# Edits to a minibinder against a Bacillota hydrolase

The target was a hydrolase from Bacillota.

Target sequence: MADEKIVIGTETKYPLNGILTIPNETNGLFPAVVLVQGSGPSNMDEKIGNNYPFKDLAEGLSEKGIAVLRYDKRTLVYGKEMRNDTGITVKEETIEDAILAADFLRKDSRIDSNKIFIVGHSLGGMLAPRIDAEGGNFAGVIIMGGSPRKLEEIMMDQNNDVLIQLIISSYH

Starting binder sequence: MKLIVNLLDPEDFKKAREKDENGKTGIERIYEAVARAIKGYDDDDDDDDDDVEEIIADVNFIISRLRSRR

Computed backbone of the complex, before any changes:
């Protein structure tokens, strides 16, 4: 795999550094995922102590032929600027930047624009269906450790061609 | 068409690098599951069709329960 430094949201008030991890394979377009962190400030690796779960995901998925985009969270990079705005919601914290990340992937000619997925952890998992509906337009939504509060909204969105898959993985 | 996957793994990534009895870490199981889900979405062949039908049935059951909360 190869890590490429990138920036999402370059024409917005809140550009964010990220890394696009590209598989080494040369045989066509890659499926891709956007990694979305949980609540609060978080870097692109979701670092906790000596653990870097999003970096580990990016490397593991890339070894399996899946490109991965991760980026620093807006509240980490611009927390001071955002502190004075009492109107900040999950839109500014999480949703807008995930949509910008999806847009970034759709512009990369190495990525199959029909096979872009979101992988959301915790708050990012809870918001993933909403991010999809509000502009992410993902091929699928993958939720880690979150409740998919937007499942009911997807059902109510008259769209009968949505293929819904739910995989429950067990852990000891 | 959309693929929706819920990985109900532990939310504490601190243990993601601990190996289980099969020598696999928690994070390894996560990205293997994610990769299978994405590759199964792309594959129109028989094995994926069977898995997709079971997943759809489970999701319809969950959606039915969400509606009954009202």
């Amino acid at each position: 795999m190869a890590d490429e430094k990138i920036v999402i949201g370059t024409e917005t008030k809140y550009p964010l550094n990220g890394i696009l991890t590209i598989p080494n394979e040369t045989n066509g377009l890659f499926p891709a995922v956007v990694l979305v962190q949980g609540s609060g400030p978080s870097n692109m690796d979701e670092k906790i102590g000596n653990n870097y779960p999003f970096k580990d995901l990016a490397e593991g998925l890339s070894e399996k032929g899946i490109a991965v985009l991760r980026y620093d969270k807006r509240t980490l990079v611009y927390g001071k600027e955002m502190r004075n705005d009492t109107g900040i919601t999950v839109k500014e914290e999480t949703i807008e930047d995930a949509i910008l990340a999806a847009d970034f992937l759709r512009k990369d000619s190495r990525i199959d624009s029909n096979k872009i997925f979101i992988v959301g952890h915790s708050l990012g998992g809870m918001l993933a269906p909403r991010i999809d509906a509000e502009g992410g337009n993902f091929a699928g939504v993958i939720i880690m450790g979150g409740s998919p509060r937007k499942l009911e909204e997807i059902m109510m969105d008259q769209n009968n061609d949505v293929l819904i898959q739910l995989i429950i993985s067990s852990y000891h | 068409m959309k693929l929706i996957v819920n990985l109900l793994d532990p939310e504490d990534f601190k243990k993601a690098r601990e190996k289980d009895e099969n020598g696999k870490t928690g994070i390894e199981r996560i990205y293997e599951a994610v990769a299978r889900a994405i590759k199964g979405y792309d594959d129109d062949d028989d094995d994926d069709d069977d898995d997709v039908e079971e997943i759809i049935a489970d999701v319809n059951f969950i959606i039915s329960r969400l509606r009954s909360r009202r």

All structures and binding effects were computed rather than measured, and could be mistaken.

## K14S

The K14S mutant's predicted engagement with the target intensified. Serine in this binder loop kept the lysine's contact with target I48, and the backbones of binder S14 and R17 gained hydrogen bonds to target N51. The shorter side chain may have let the loop settle closer. This mutant became the parent sequence, the best design so far and the basis for further edits.

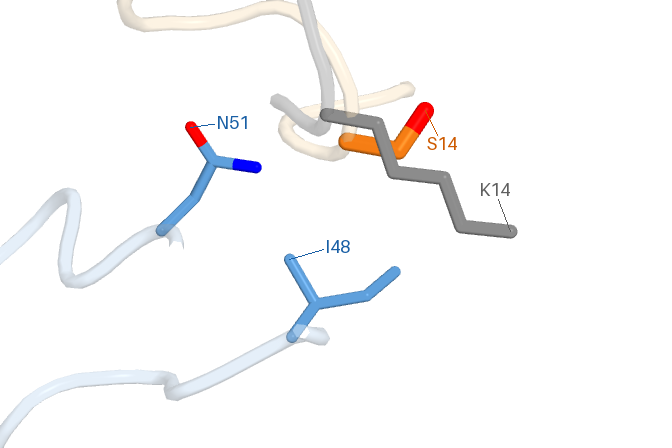
K14S beside target I48 and N51, with the old side chain gray, the new one orange and target residues blue. The close-ups each come from a single predicted structure, whose polar contacts are dashed; the text goes by what most predictions agree on, which may be fewer bonds.

## R29K+E54V

Making R29K+E54V raised predicted binding, and both edits were carried forward. Neither position contacted the target consistently, before or after. The binder repositioned, its N6 hydrogen-bonding to the backbone of target R149 and its L8 meeting target K150. Valine suits strands and may have steadied the binder's second strand, but neither edit was isolated.

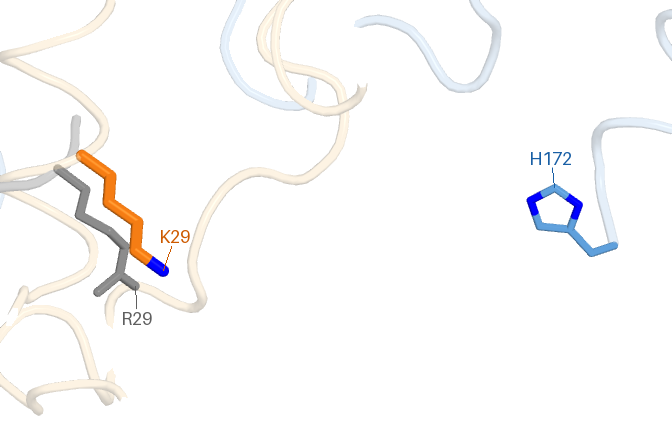
R29K with target H172.

## K15A+R65M

K15A+R65M pushed predicted binding downward, and the pair was discarded. Binder position 15 only grazed target N51 with either side chain. In the second helix, methionine exchanged the arginine's contact with target I154 and salt bridge to D157 for packing against M155 and Q158. Binder A16 also left target N51, so either edit could have been responsible.

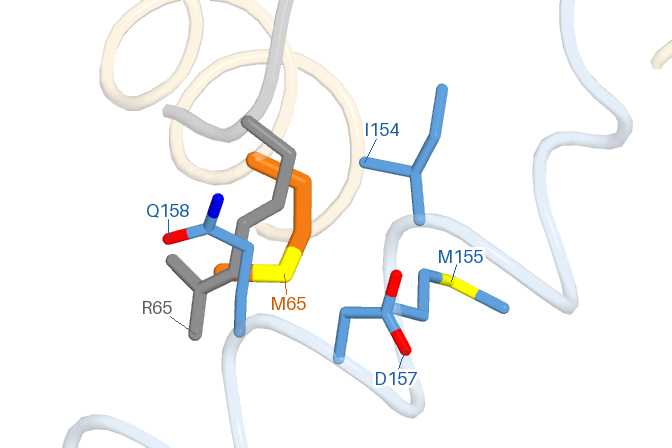
R65M with target I154, M155, D157 and Q158.

## F13L

The predicted effect of F13L, judged against the parent sequence, was a reduction in binding. The binder's loop phenylalanine had contacted target E46, P53, H121 and M144, whereas leucine reached only P53 and H121, and the binder shifted. The smaller side chain apparently underfilled the site in this background, and F13 was retained.

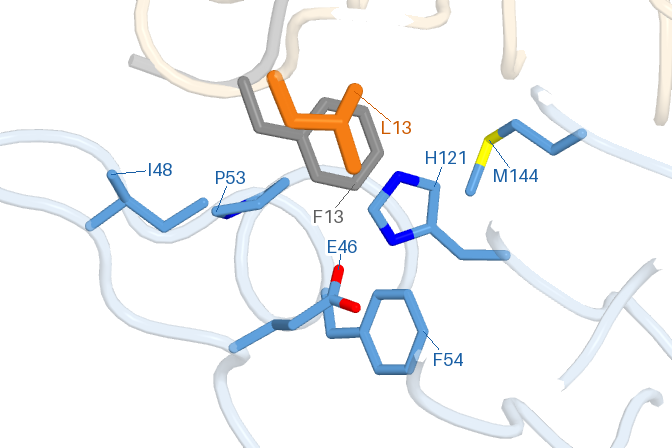
F13L among target E46, P53, H121 and M144.

## I27L+I62V

I27L+I62V appeared to impair modelled binding and was not kept. Leucine in the binder's first helix preserved the contacts with target P53, D56 and L57, while the shorter valine in the second helix lost target P129. The binder moved and gave up its hydrogen bond to target R149. Lost hydrophobic packing at position 62 was a plausible but untested cause.

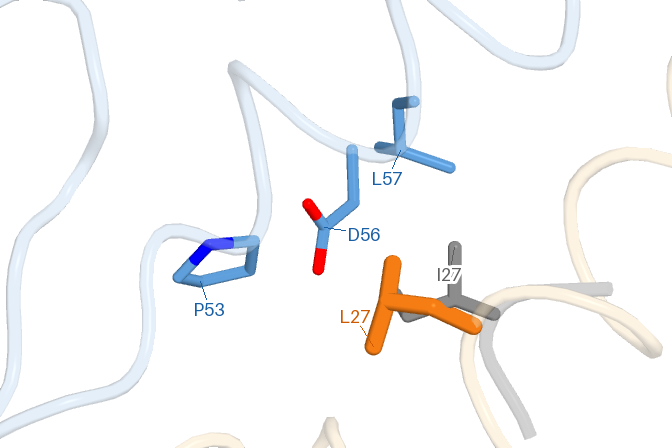
I27L against target P53, D56 and L57.

## F13T

When F13T was applied, predicted binding went down. Like leucine, threonine touched target P53 and H121 but lost E46 and M144, and the binder slid away from target R149 and K150. A small, polar side chain probably covered too little of this partly hydrophobic site. The parent sequence was unchanged.

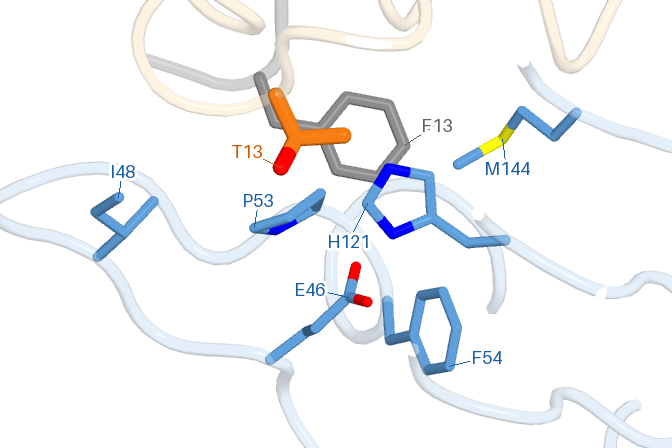
F13T among target E46, P53, H121 and M144.

## I30F+E53H

With I30F+E53H, predicted engagement faded, and neither edit was kept. Phenylalanine in the binder's first helix added target V119 and I142 to its contacts with L57 and M144. In the second strand, E53 had packed against target K150 and L151 and hydrogen-bonded to the backbone of L151 and E152, and histidine kept none of this. The binder shifted, perhaps through loss of that anchor or crowding by the phenylalanine ring.

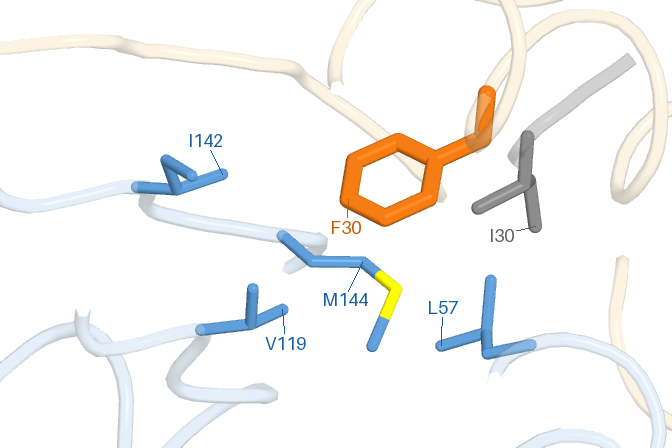
I30F with target L57, V119, I142 and M144.

## P10A+R65Y

Introducing P10A+R65Y raised predicted binding, giving a new parent sequence. Binder loop position 10 moved from target G145 to M144, and neighbouring E11 gained hydrogen bonds to target H121 and S122, possibly because removing proline freed the backbone. Tyrosine gave up the salt bridge to target D157 but lay across I154, M155 and Q158. That bridge therefore seemed dispensable, although the two edits' contributions could not be separated.

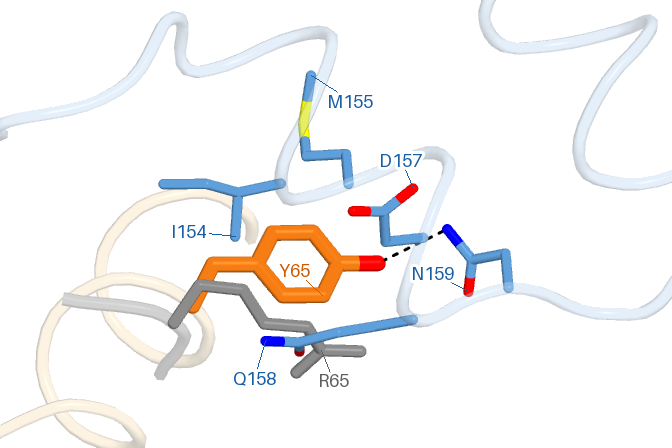
R65Y with target I154, M155, D157 and Q158.

## F13M+I55P+Y65E

F13M+I55P+Y65E left predicted binding about level, and the parent sequence stood. Methionine kept target P53, H121 and M144 and added Y171. Proline, a poor strand residue, lost target L151, and glutamate lost the tyrosine's packing on I154, M155 and Q158. The binder also shifted. The contacts did not readily explain why these losses cost so little.

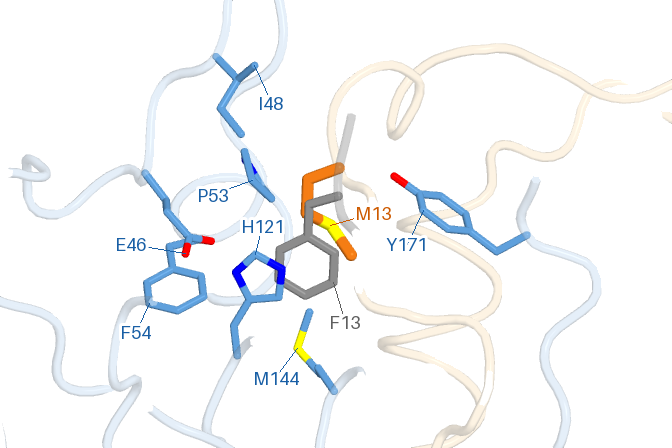
F13M with target P53, H121, M144 and Y171.

## Y31Q

Relative to the parent sequence, Y31Q reduced predicted binding and was dropped. The tyrosine in the binder's first helix had spanned target L57, G60, L61 and K64. Glutamine gained a hydrogen bond to the backbone of target D56 but lost L61 and K64, suggesting that broad aromatic coverage of this helix mattered more than an added polar contact.

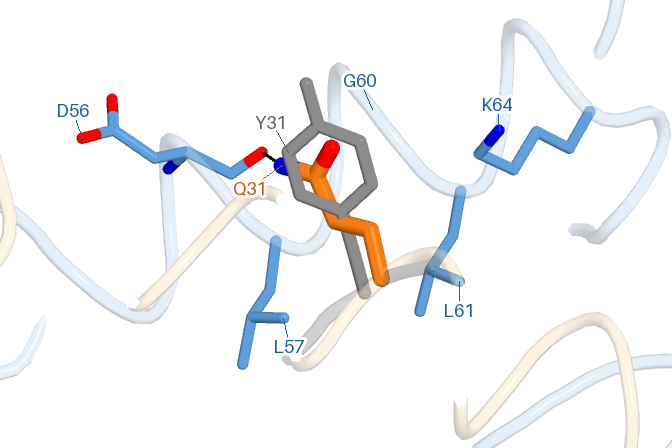
Y31Q along target D56, L57, G60, L61 and K64.

## K2V+V34L

K2V+V34L appeared to impair modelled binding severely and was rejected. K2, in the binder's first strand, had formed a salt bridge with target D132 and a hydrogen bond to the F138 backbone, whereas valine merely brushed V141. Leucine in the first helix kept target I142 but traded L61 for V119. The binder moved, breaking backbone hydrogen bonds to target V141 and I143, so disrupted strand pairing probably contributed.

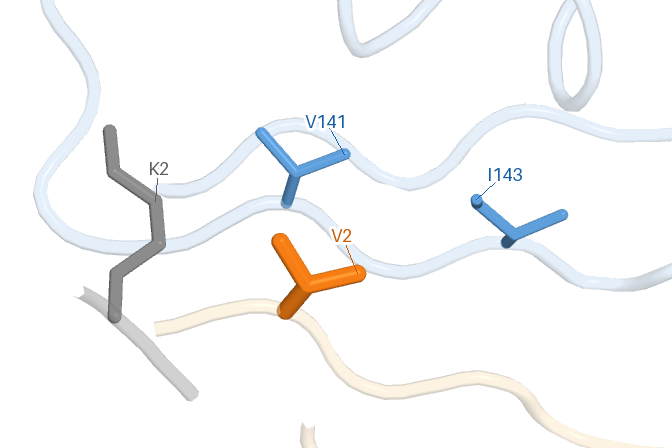
K2V with target V141 and I143, the old binder laid onto the new pose.

## E11F+E53M

With E11F+E53M applied, predicted binding fell sharply, and both edits were discarded. Binder position 11 lost its hydrogen bonds to target H121 and S122, and phenylalanine found no lasting partner. Methionine left target K150, L151 and E152 for L163 as the binder shifted. Removing two polar anchors together may have accounted for the size of the drop.

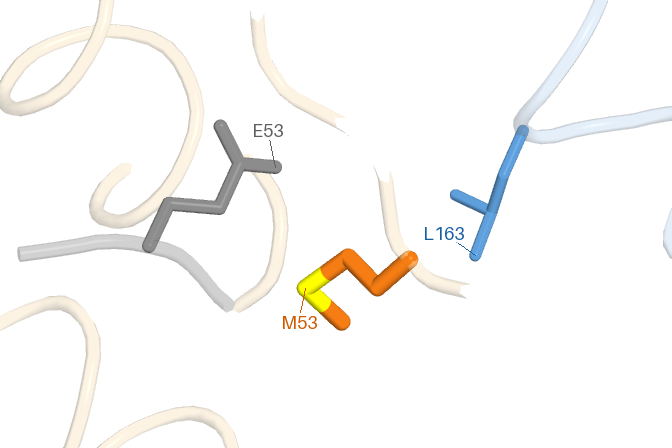
E53M with target L163, the old binder laid onto the new pose.

## L7I+F13L+Y65L

Predicted engagement strengthened with L7I+F13L+Y65L, which became the parent sequence. Isoleucine in the binder's first strand preserved the backbone pairing and M144 contact and added target I142. L65 added target L151 to the tyrosine's contacts. L13 now held target P53, H121 and M144, as phenylalanine had. Because F13L alone had been unfavorable, its effect may have depended on the remodelled loop or been outweighed by the accompanying edits.

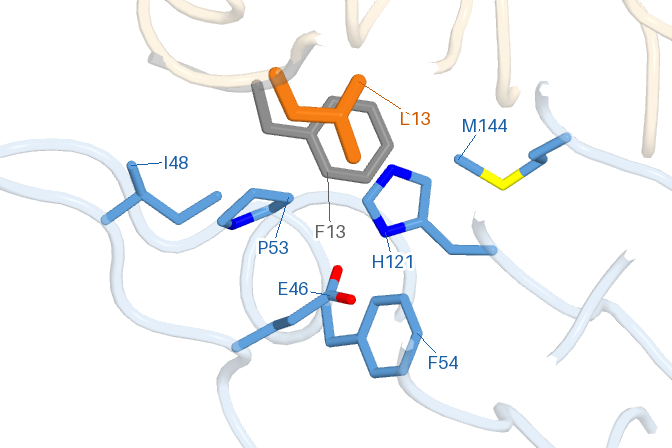
F13L among target P53, H121 and M144.

## V34L+I56D

Making V34L+I56D lowered predicted binding, and the pair was not kept. Leucine again exchanged target L61 for V119. Aspartate, replacing a second-strand isoleucine with no stable target contact, only skimmed target V162 and L163. The binder shifted, and its K2 lost packing on target F138, A139 and G140. Extra bulk at position 34 may have displaced the helix, though aspartate could also have weakened the strand.

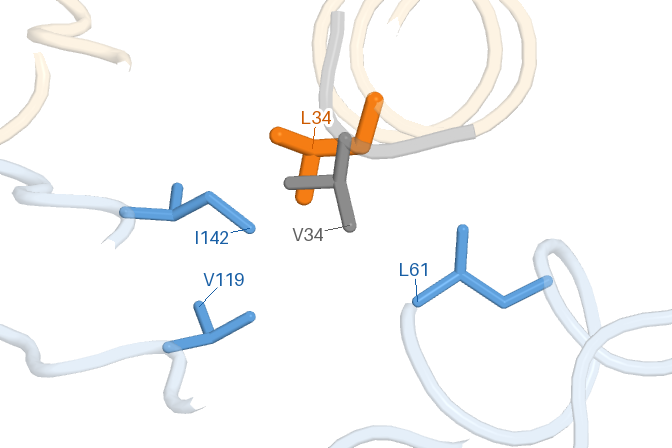
V34L with target L61, V119 and I142.

## I30L+E53L

I30L+E53L moved predicted binding downward, leaving the parent sequence in place. Binder position 30 went from packing on target M144 to only light contact with it and L57. L53 abandoned target K150, L151 and E152 for Q165, and the binder shifted. Every mutant lacking E53 had thus fared worse, consistent with an anchoring role despite the nearby negative charge of target E152, although each carried a second edit.

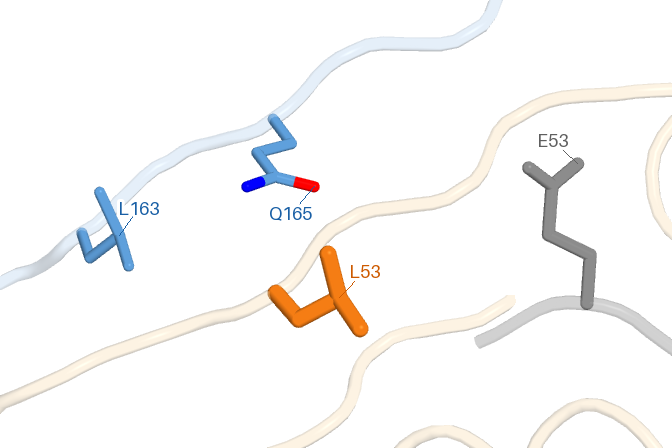
E53L with target L163 and Q165, the old binder laid onto the new pose.

## Final design and target preferences

The best design carried L7I+P10A+F13L+K14S+R29K+E54V+R65L. It was predicted to bind far better than the starting binder, with a confidently modelled interface.

Final binder sequence: MKLIVNILDAEDLSKAREKDENGKTGIEKIYEAVARAIKGYDDDDDDDDDDVEVIIADVNFIISLLRSRR

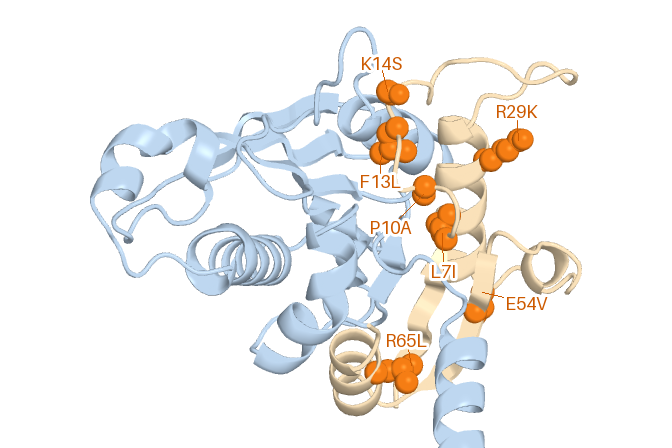
The final complex, with the target pale blue, the binder pale orange and side chains that differ from the start as orange spheres.

The predictions favored a binder whose L3, V5 and I7 paired as a strand with target V141, I143 and G145, flanked by a positive K2 at target D132 and a polar N6 at the R149 backbone. In the following loop, they favored small residues at 10 and 14, glutamate at 11 for target S122, and a hydrophobic residue at 13 that reached target M144. Binder R17 supplied a salt bridge to target D56.

Along the first helix, the favored designs kept isoleucine at 27 and 30, an aromatic Y31 across target L57 to K64, and a compact V34 against target L61 and I142. Elsewhere they kept E53 hydrogen-bonded to the backbone of target L151 and E152, I62 against target P129, and leucine or tyrosine at 65 over target I154, M155 and Q158.

The predictions disfavored threonine at binder position 13 and glutamine at 31. On the weaker evidence of combined edits, they also argued against enlarging V34, changing I30, or replacing K2, E11 or E53 with hydrophobic residues.